# A helical minibinder for a response regulator domain

A histidine stands where a helical face of the target meets a short proline-glycine-threonine loop, its ring able both to hydrogen bond and to lie against a neighboring side chain. The target is a response regulatory domain-containing protein from the candidate phyla of Bacteria, and the binder is a 91-residue miniprotein.

Target sequence: MKHILLVDDEPELLQMLSSHFADRYTIDTATSSAAAVARFIQRRPDVVFLDVNMPGTSGVHVLKLFQEADPRVPVIMVTANSEIRIADECLKSGAFGWVPKPPRLVYMDHMAAMAMDQRRK

Starting binder: DKKALLRMLLAAAKQAVEVYEDNGGKLSSEVFEVYKEMLAVVAKELAKEIKDSDDDELYELAKKIGSGNFDDADEWIDVVKKLIEALEKNQ

Here is the predicted structure of the unmutated complex.
Amino acid sequence: MKHILLVDDEPELLQMLSSHFADRYTIDTATSSAAAVARFIQRRPDVVFLDVNMPGTSGVHVLKLFQEADPRVPVIMVTANSEIRIADECLKSGAFGWVPKPPRLVYMDHMAAMAMDQRRK
Amino acid sequence: DKKALLRMLLAAAKQAVEVYEDNGGKLSSEVFEVYKEMLAVVAKELAKEIKDSDDDELYELAKKIGSGNFDDADEWIDVVKKLIEALEKNQ
Repeated sequence: MKHILLVDDEPELLQMLSSHFADRYTIDTATSSAAAVARFIQRRPDVVFLDVNMPGTSGVHVLKLFQEADPRVPVIMVTANSEIRIADECLKSGAFGWVPKPPRLVYMDHMAAMAMDQRRK
Repeated sequence: DKKALLRMLLAAAKQAVEVYEDNGGKLSSEVFEVYKEMLAVVAKELAKEIKDSDDDELYELAKKIGSGNFDDADEWIDVVKKLIEALEKNQ
């Protein structure tokens, strides 16, 4: 089973997304940047969904750390719609793509599948 | 993997110093706590990987950062800068 890391400071959103993906993927969750880094080191994910806005640090900074550790792991940024400039910065920083909040589950499925296919290439 | 930990810790340490300097030589307590925790996570894992190495300075700095026992952001940043120097010697 492929492994997804979900990073967002909203536990209710993580619970919903985890329940959505759980029949197809193994799931780790993190509600902070430090927990996300710990999970990434402990078990390298096949795909990361990473919230841009977290207390105390930007998701863009965490993206760069994951890229330093393993650039083969695709990272999909999760952003508010009003943050289109941040989404552009994310793509330029090496993110695989981005998903606007509130995330539509069908689009999350599509992005996960695309990211996993790219990893194999 | 030791190389991945070295690169990740160096990148996180440099980010912390950049944020500190860009903010007029200070960190808010929220930013300080987040970076302190992030560096501690990576530094603890690095310390396990280099415990038997000849690089005693890097090991001691990784242990110190890994402990998270810092109350003052200015003191922490001084140690982080020393960590950056030690990490760059390992490139």

Structures and outcomes here all come from computation, with no affinity measured.

At the start, the binder's first helix meets a largely nonpolar patch that includes target Phe40, Ile41, Leu65 and Ala69, flanked by His61 and Glu68. Its second helix runs from the target's Pro55–Thr57 loop toward target Ile41. A script chooses swaps in the binder, and each trial is compared with the working design, the best one so far.

## 1. R7N/V31L

Predicted affinity for the target after R7N/V31L is sharply reduced. Binder Arg7 had hydrogen bonded to the backbone of target Glu68, and binder Val31 had rested on target Gly56. The variant has no reliable placement on the target. Asparagine has less reach than arginine, and leucine may crowd the loop, but the two effects cannot be separated.

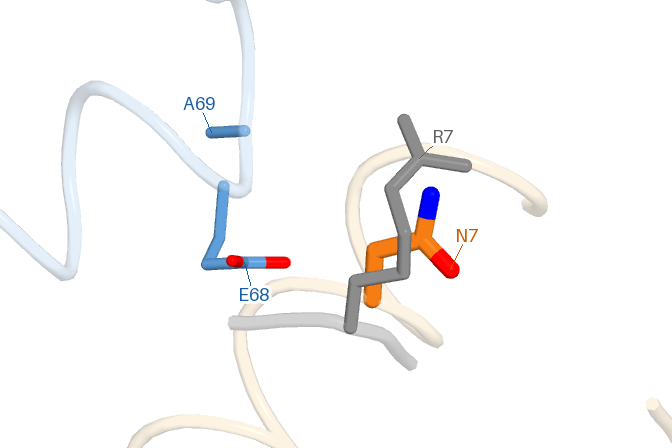
R7N beside target Glu68 and Ala69, with the old side chain in gray, the new one in orange and target residues in blue. Each close-up shows one of several predicted models, with close polar atoms joined by dashes; the text counts only contacts that most of the models share.

## 2. R7T/M8A/E30D/V31I

The predicted outcome for R7T/M8A/E30D/V31I is a large loss against the working design, and no dependable complex emerges. Binder Met8 had spanned target Phe40, Ile41, Leu65 and Ala69, a patch that alanine is too short to fill. That is a plausible cause, although the bond from binder Arg7 and the loop contacts of binder Glu30 and Val31 are also at stake.

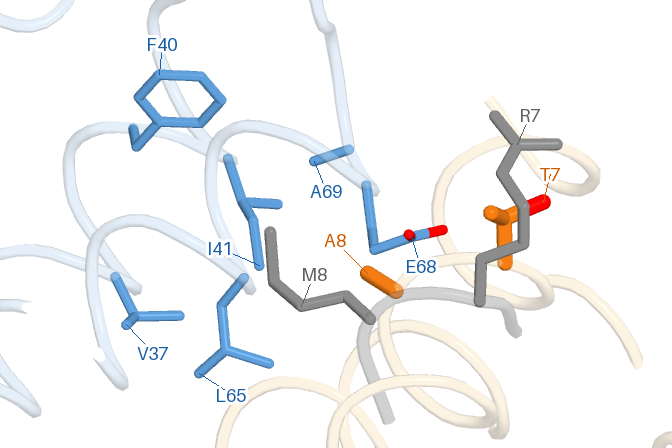
M8A and R7T with target Val37, Phe40, Ile41, Leu65, Glu68 and Ala69.

## 3. A12W/E30L

The A12W/E30L variant is predicted to bind far less tightly, and its position on the target is uncertain. Binder Ala12 had sat directly against target Leu65, where there may be no room for an indole ring. Binder Glu30, beside target Pro55 and Gly56, loses its charge at the same time, so crowding remains an inference.

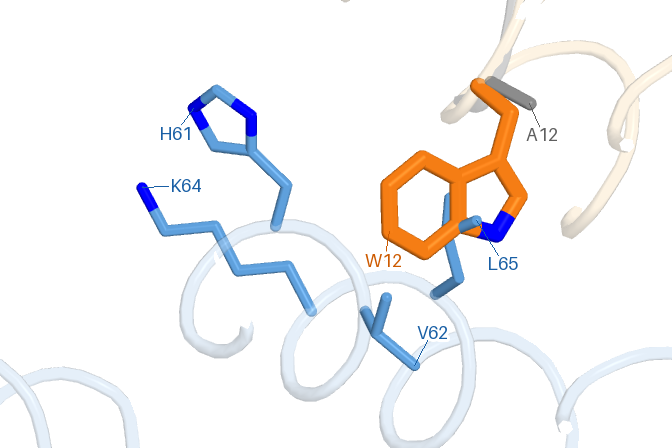
A12W near target His61, Val62, Lys64 and Leu65, with the variant overlaid on the earlier pose.

## 4. L5R/R7S/A11G/Y35F

The L5R/R7S/A11G/Y35F variant is expected to lose much of its affinity, and the model cannot place it with confidence. A charge replaces binder Leu5, which lay against nonpolar target Ile41. Binder residues 7 and 11 both shrink beside target Glu68. Phenylalanine lacks the hydroxyl with which binder Tyr35 bonded to target Thr57 and His61. Any of these could contribute.

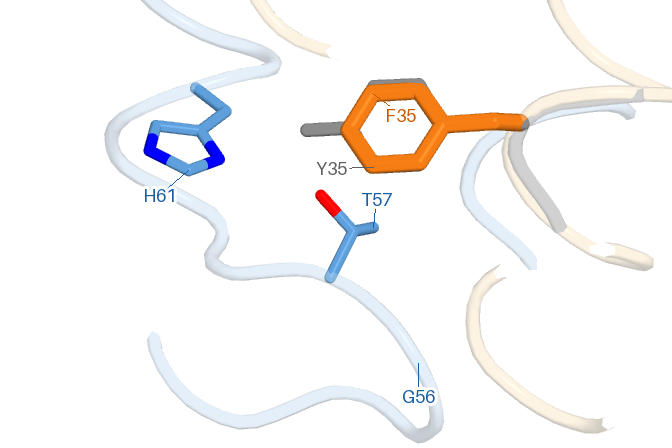
Y35F near target Gly56, Thr57 and His61, with the variant overlaid on the earlier pose.

## 5. R7H/A11N

Against the working design, R7H/A11N is predicted to make a much poorer binder, with no settled pose. Both swaps face target Glu68, which had accepted a backbone hydrogen bond from binder Arg7 and touched binder Ala11. Asparagine may be too bulky or polar for the close fit at position 11, though its effect is not isolated.

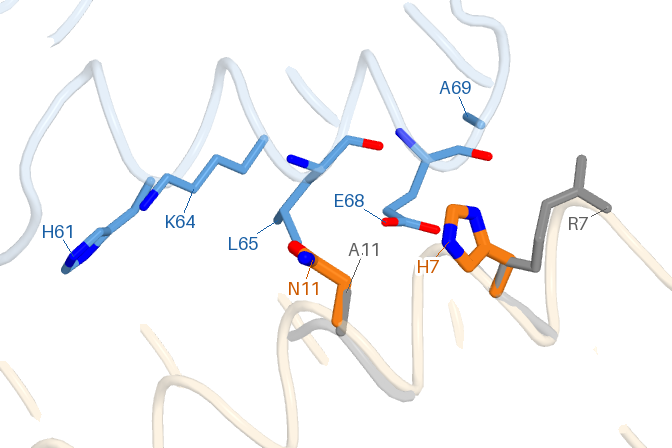
R7H and A11N near target His61, Lys64, Leu65, Glu68 and Ala69, with the variant overlaid on the earlier pose.

## 6. L5A/M8Y/E30L/M38H

The modelled interface after L5A/M8Y/E30L/M38H is much less stable, and no convincing arrangement is found. Binder Leu5, Met8 and Met38 had supplied nonpolar contacts, the last with target Ser33, Ala34 and Leu65. Shortening the leucine and exchanging flexible methionines for rigid, more polar rings plausibly spoils that fit. The accompanying swap by the target loop further obscures the cause.

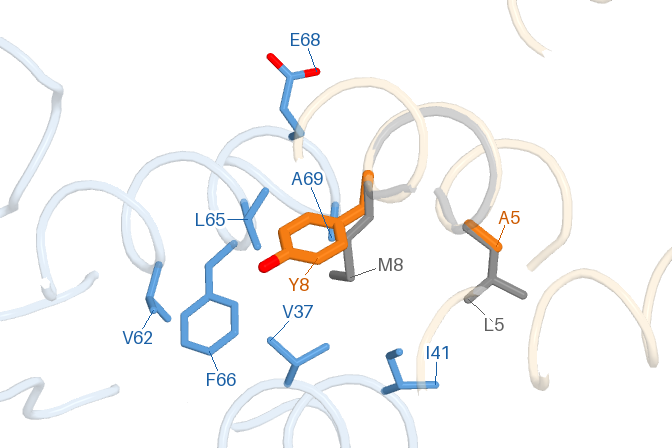
M8Y and L5A near target Val37, Ile41, Leu65, Phe66 and Ala69, with the variant overlaid on the earlier pose.

## 7. V42A/D74S

Predicted affinity after V42A/D74S is greatly improved. Binder Val42 had only grazed target Val37 and Ile41, and alanine still grazes Ile41. Binder position 74, in the fourth helix, makes no lasting target contact before or after.

The contacts shift elsewhere: binder Met8 now reaches target Phe66 and binder Met38 reaches target Val37, while binder Tyr35 loses its bond to target Thr57. A smaller residue 42 may let the helices settle closer to the target, but neither swap is tested alone. Both enter the working design.

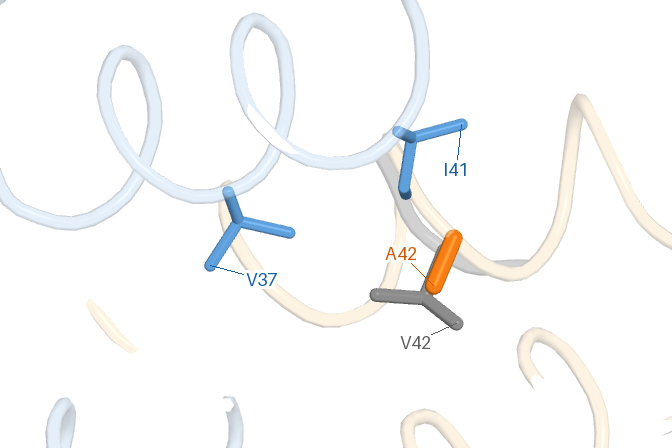
V42A with target Val37 and Ile41.

## 8. A4V/Q15N/Y35F/E45W

The computed outcome for A4V/Q15N/Y35F/E45W is a large loss. The binder moves to a different surface. Its residue 4 leaves target Ala69 for Ile84 and Asp88, and residue 15 leaves target His61 and Leu65 for Met114. Binder Phe35 meets target Tyr107 and His110, while binder Trp45 trades target Ile41 for Ala80, Asn81, Ile84 and Trp98. These contacts belong to a poorer pose and do not reveal which swap disfavors the original one.

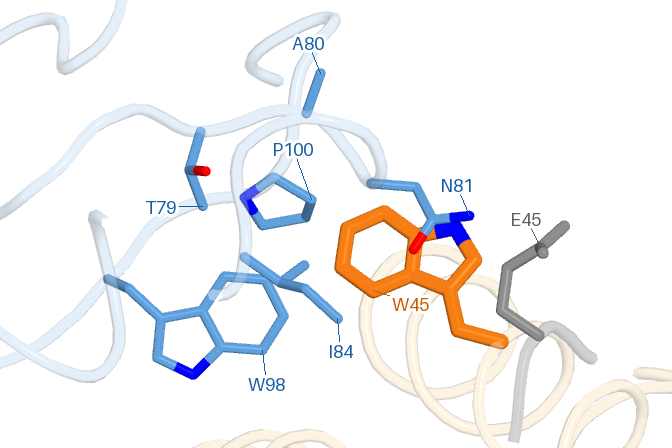
E45W among target Thr79, Ala80, Asn81, Ile84, Trp98 and Pro100, with the old binder overlaid on the new pose.

## 9. V34T/V41A

The V34T/V41A variant is predicted to bind more tightly than the working design. Binder Thr34 keeps valine's contacts with target Gly56 and Thr57, and its hydroxyl may suit this polar stretch of loop. Binder Ala41 keeps target Ala38 but releases target Val37, which binder Met8 now reaches. Binder Tyr35 regains its bond to target Thr57, while binder Met38 leaves target Leu65. Trimming the second helix again may ease the fit, though the credit belongs to the pair. Both swaps are kept.

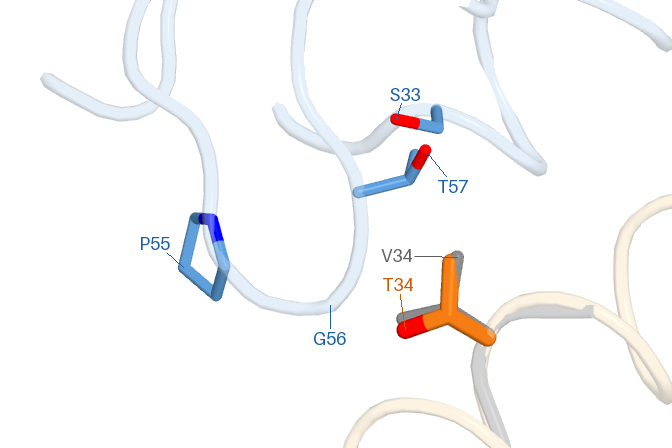
V34T with target Ser33, Pro55, Gly56 and Thr57.

## 10. Q15I/K81R

The Q15I/K81R variant is expected to keep about the same affinity. Binder Gln15 had bonded to the backbone of target His61 and touched Leu65. Isoleucine cannot make that bond, but lies against target His61 and Lys64, so nonpolar contact may compensate. Binder residue 81 stays away from the interface, and the methionines shift, with binder Met8 losing target Val37 and Phe66. Neither swap is kept.

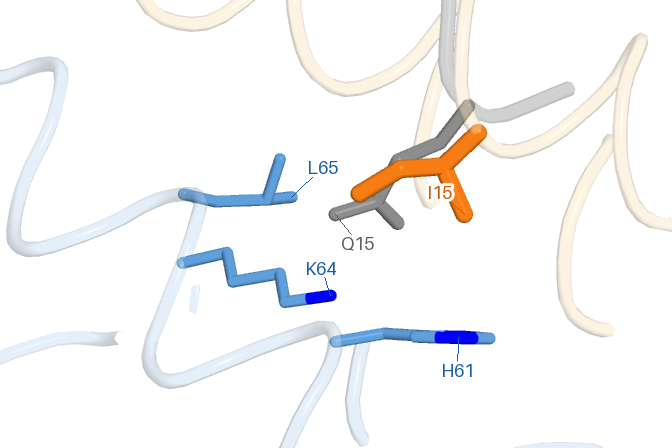
Q15I with target His61, Lys64 and Leu65.

## 11. A4G/L6I/K26S/E45A

Against the working design, A4G/L6I/K26S/E45A is predicted to make a better binder. Binder Ala45 touches target Ile41 as glutamate did, without placing a charge beside a nonpolar side chain. Binder Gly4 only brushes target Ala69 and Glu68, and binder residues 6 and 26 make no persistent target contact. Binder Met38 gains target Thr57. Removing the charge may help, but the contacts do not single out a cause. All four swaps are carried forward.

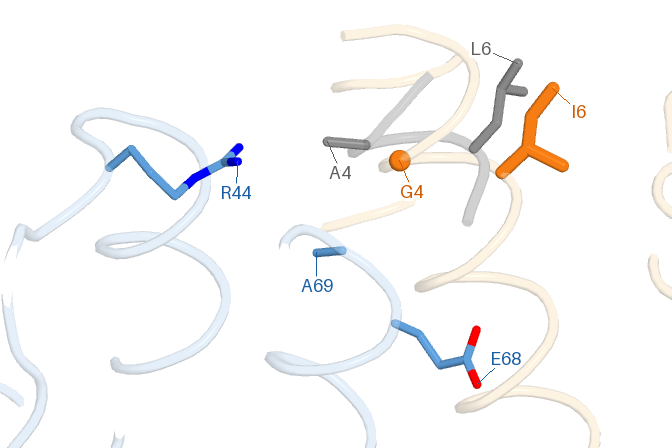
A4G and L6I with target Arg44, Glu68 and Ala69.

## 12. Q15M/V19L/E30Q/I50V

The modelled interface after Q15M/V19L/E30Q/I50V is about as stable as before. Binder Met15 exchanges the bond to target His61 for contact along His61, Lys64 and Leu65, again suggesting that a sizeable nonpolar residue can serve here. Binder Gln30 stays against target Pro55 and Gly56 but lacks the bond that Glu30 now makes to the Gly56 backbone. Binder Leu19 skims target His61, binder Val50 is off the interface, and binder Ala11 loses target Glu68. The working design stands.

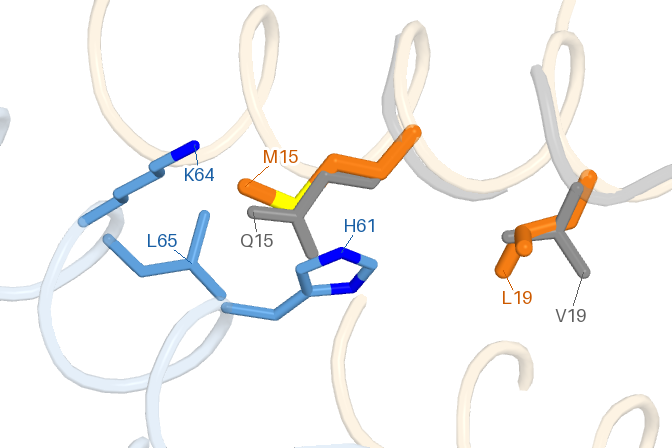
Q15M and V19L with target His61, Lys64 and Leu65.

## 13. M8I/Q15I

Predicted affinity after M8I/Q15I is sharply reduced. Binder Met8 had reached target Val37, Phe40, Ile41, Leu65, Phe66 and Ala69, whereas isoleucine retains only Leu65 and Ala69. Binder Ile15 touches target His61 and Leu65 without a hydrogen bond. Because Q15I was tolerated in trial 10, albeit in an earlier background, M8I is the likelier cause. Isoleucine is amply hydrophobic, but its short, branched shape apparently cannot reach as far into the patch.

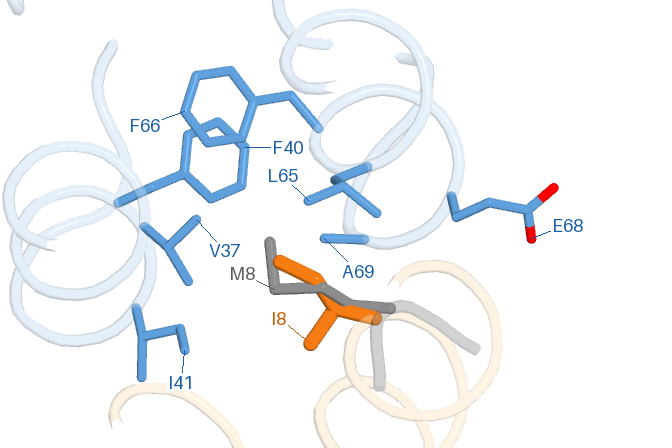
M8I with target Val37, Phe40, Ile41, Leu65, Phe66, Glu68 and Ala69.

## 14. R7I/Q15S

The predicted outcome for R7I/Q15S is a large loss, with no trustworthy pose. Binder Arg7 and Gln15 had tied the first helix to the target backbone at Glu68 and His61. Isoleucine cannot replace the first bond, and serine is probably too short either to make the second or to compensate with nonpolar contact. Losing both attachments together may be what matters.

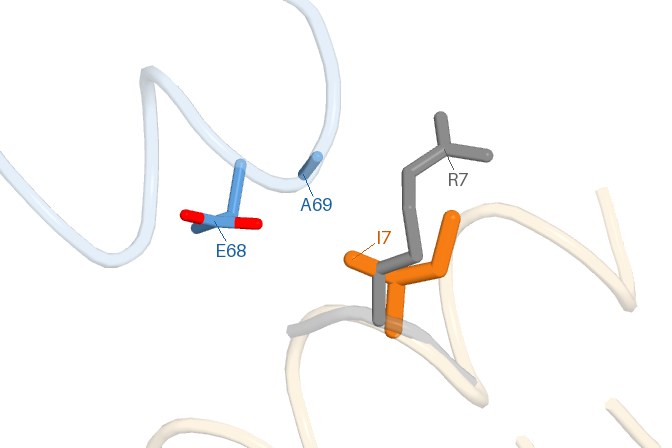
R7I with target Glu68 and Ala69.

## 15. V31G/E37L

The V31G/E37L variant is predicted to bind about as tightly as the working design. Binder residue 31 all but loses touch with target Gly56, binder residue 37 remains marginal to target Ala34, and binder Met38 regains target Leu65. Position 31 thus seems to tolerate shrinking, whereas both larger residues tried there came in far weaker variants. The swaps are not retained.

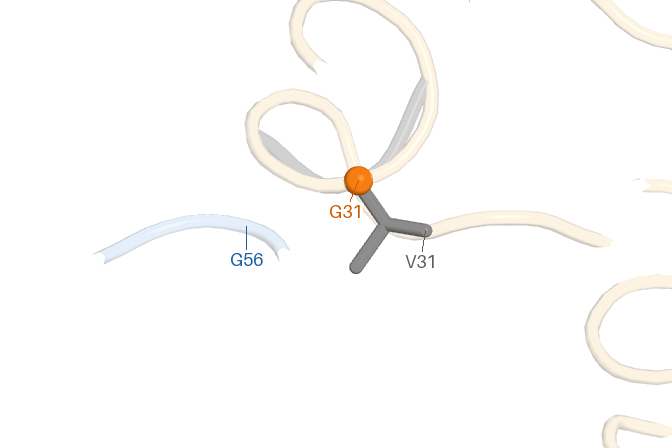
V31G with target Gly56.

## 16. R7K/V31A/E37Q/A41L

The R7K/V31A/E37Q/A41L variant is expected to lose affinity. Binder Lys7 touches target Glu68 without bonding to its backbone, and binder Ala31 scarcely meets target Gly56. Binder Gln37 and Leu41 both gain target Ala34, yet binder Met8 loses target Leu65, and binder Met38 exchanges target Thr57 for Leu65. Bulk at binder position 41 may prop the surfaces apart, which would agree with trial 9, but this swap is not isolated.

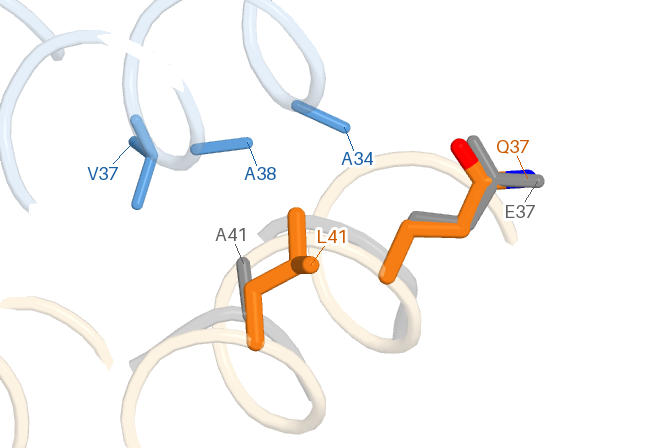
A41L and E37Q with target Ala34, Val37 and Ala38.

## 17. R7N/A12G/E30I/Y35H

Against the working design, R7N/A12G/E30I/Y35H is predicted to leave binding roughly unchanged. Binder His35 keeps the hydrogen bond to target Thr57, though not that to His61. Binder Asn7 touches target Glu68 without a bond, binder Gly12 withdraws from target Leu65, and binder Ile30 retains only target Pro55. The bonds from binder Arg7 and Glu30 therefore look dispensable in this background, which cautions against blaming R7N alone in trial 1. These swaps are not adopted.

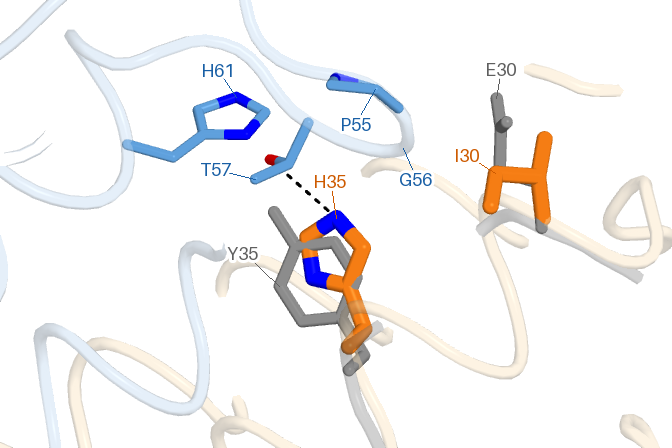
Y35H and E30I with target Pro55, Gly56, Thr57 and His61.

## The final design

The best design is that of trial 11, carrying A4G/L6I/K26S/V34T/V41A/V42A/E45A/D74S. It is predicted to bind far better than the starting design, and its interface is modelled with confidence.

Final binder: DKKGLIRMLLAAAKQAVEVYEDNGGSLSSEVFETYKEMLAAAAKALAKEIKDSDDDELYELAKKIGSGNFDDASEWIDVVKKLIEALEKNQ

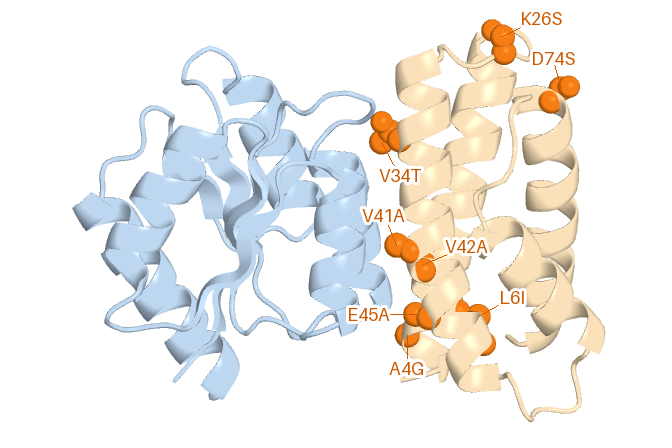
The final complex, with the target in pale blue, the binder in pale orange and the side chains that differ from the start as orange spheres.

## What this target asks of a binder

The predictions favor a long, flexible, nonpolar side chain at binder position 8, where methionine spans target Val37, Phe40, Ile41, Leu65, Phe66 and Ala69. Every variant that replaces it fares far worse, although each carries other swaps. Binder Leu5 supports it at target Ile41, and binder Met38 bridges target Ser33, Ala34, Val37 and Thr57.

Around these, the predictions favor small residues: alanine at binder positions 11, 12, 41, 42 and 45, glycine at 4, and nothing larger than valine at 31. By the target loop, they favor threonine at binder position 34 and a hydrogen-bonding ring, tyrosine or histidine, at 35 to meet target Thr57. Binder position 15 accepts glutamine or a sizeable nonpolar residue against target His61, while positions 7 and 30 allow some latitude.

The changes to avoid, as far as these combined swaps show, are shortening or stiffening residue 8, adding bulk where the helices lie close to the target, placing charge against target Ile41, and removing both of the first helix's backbone bonds with nothing to compensate.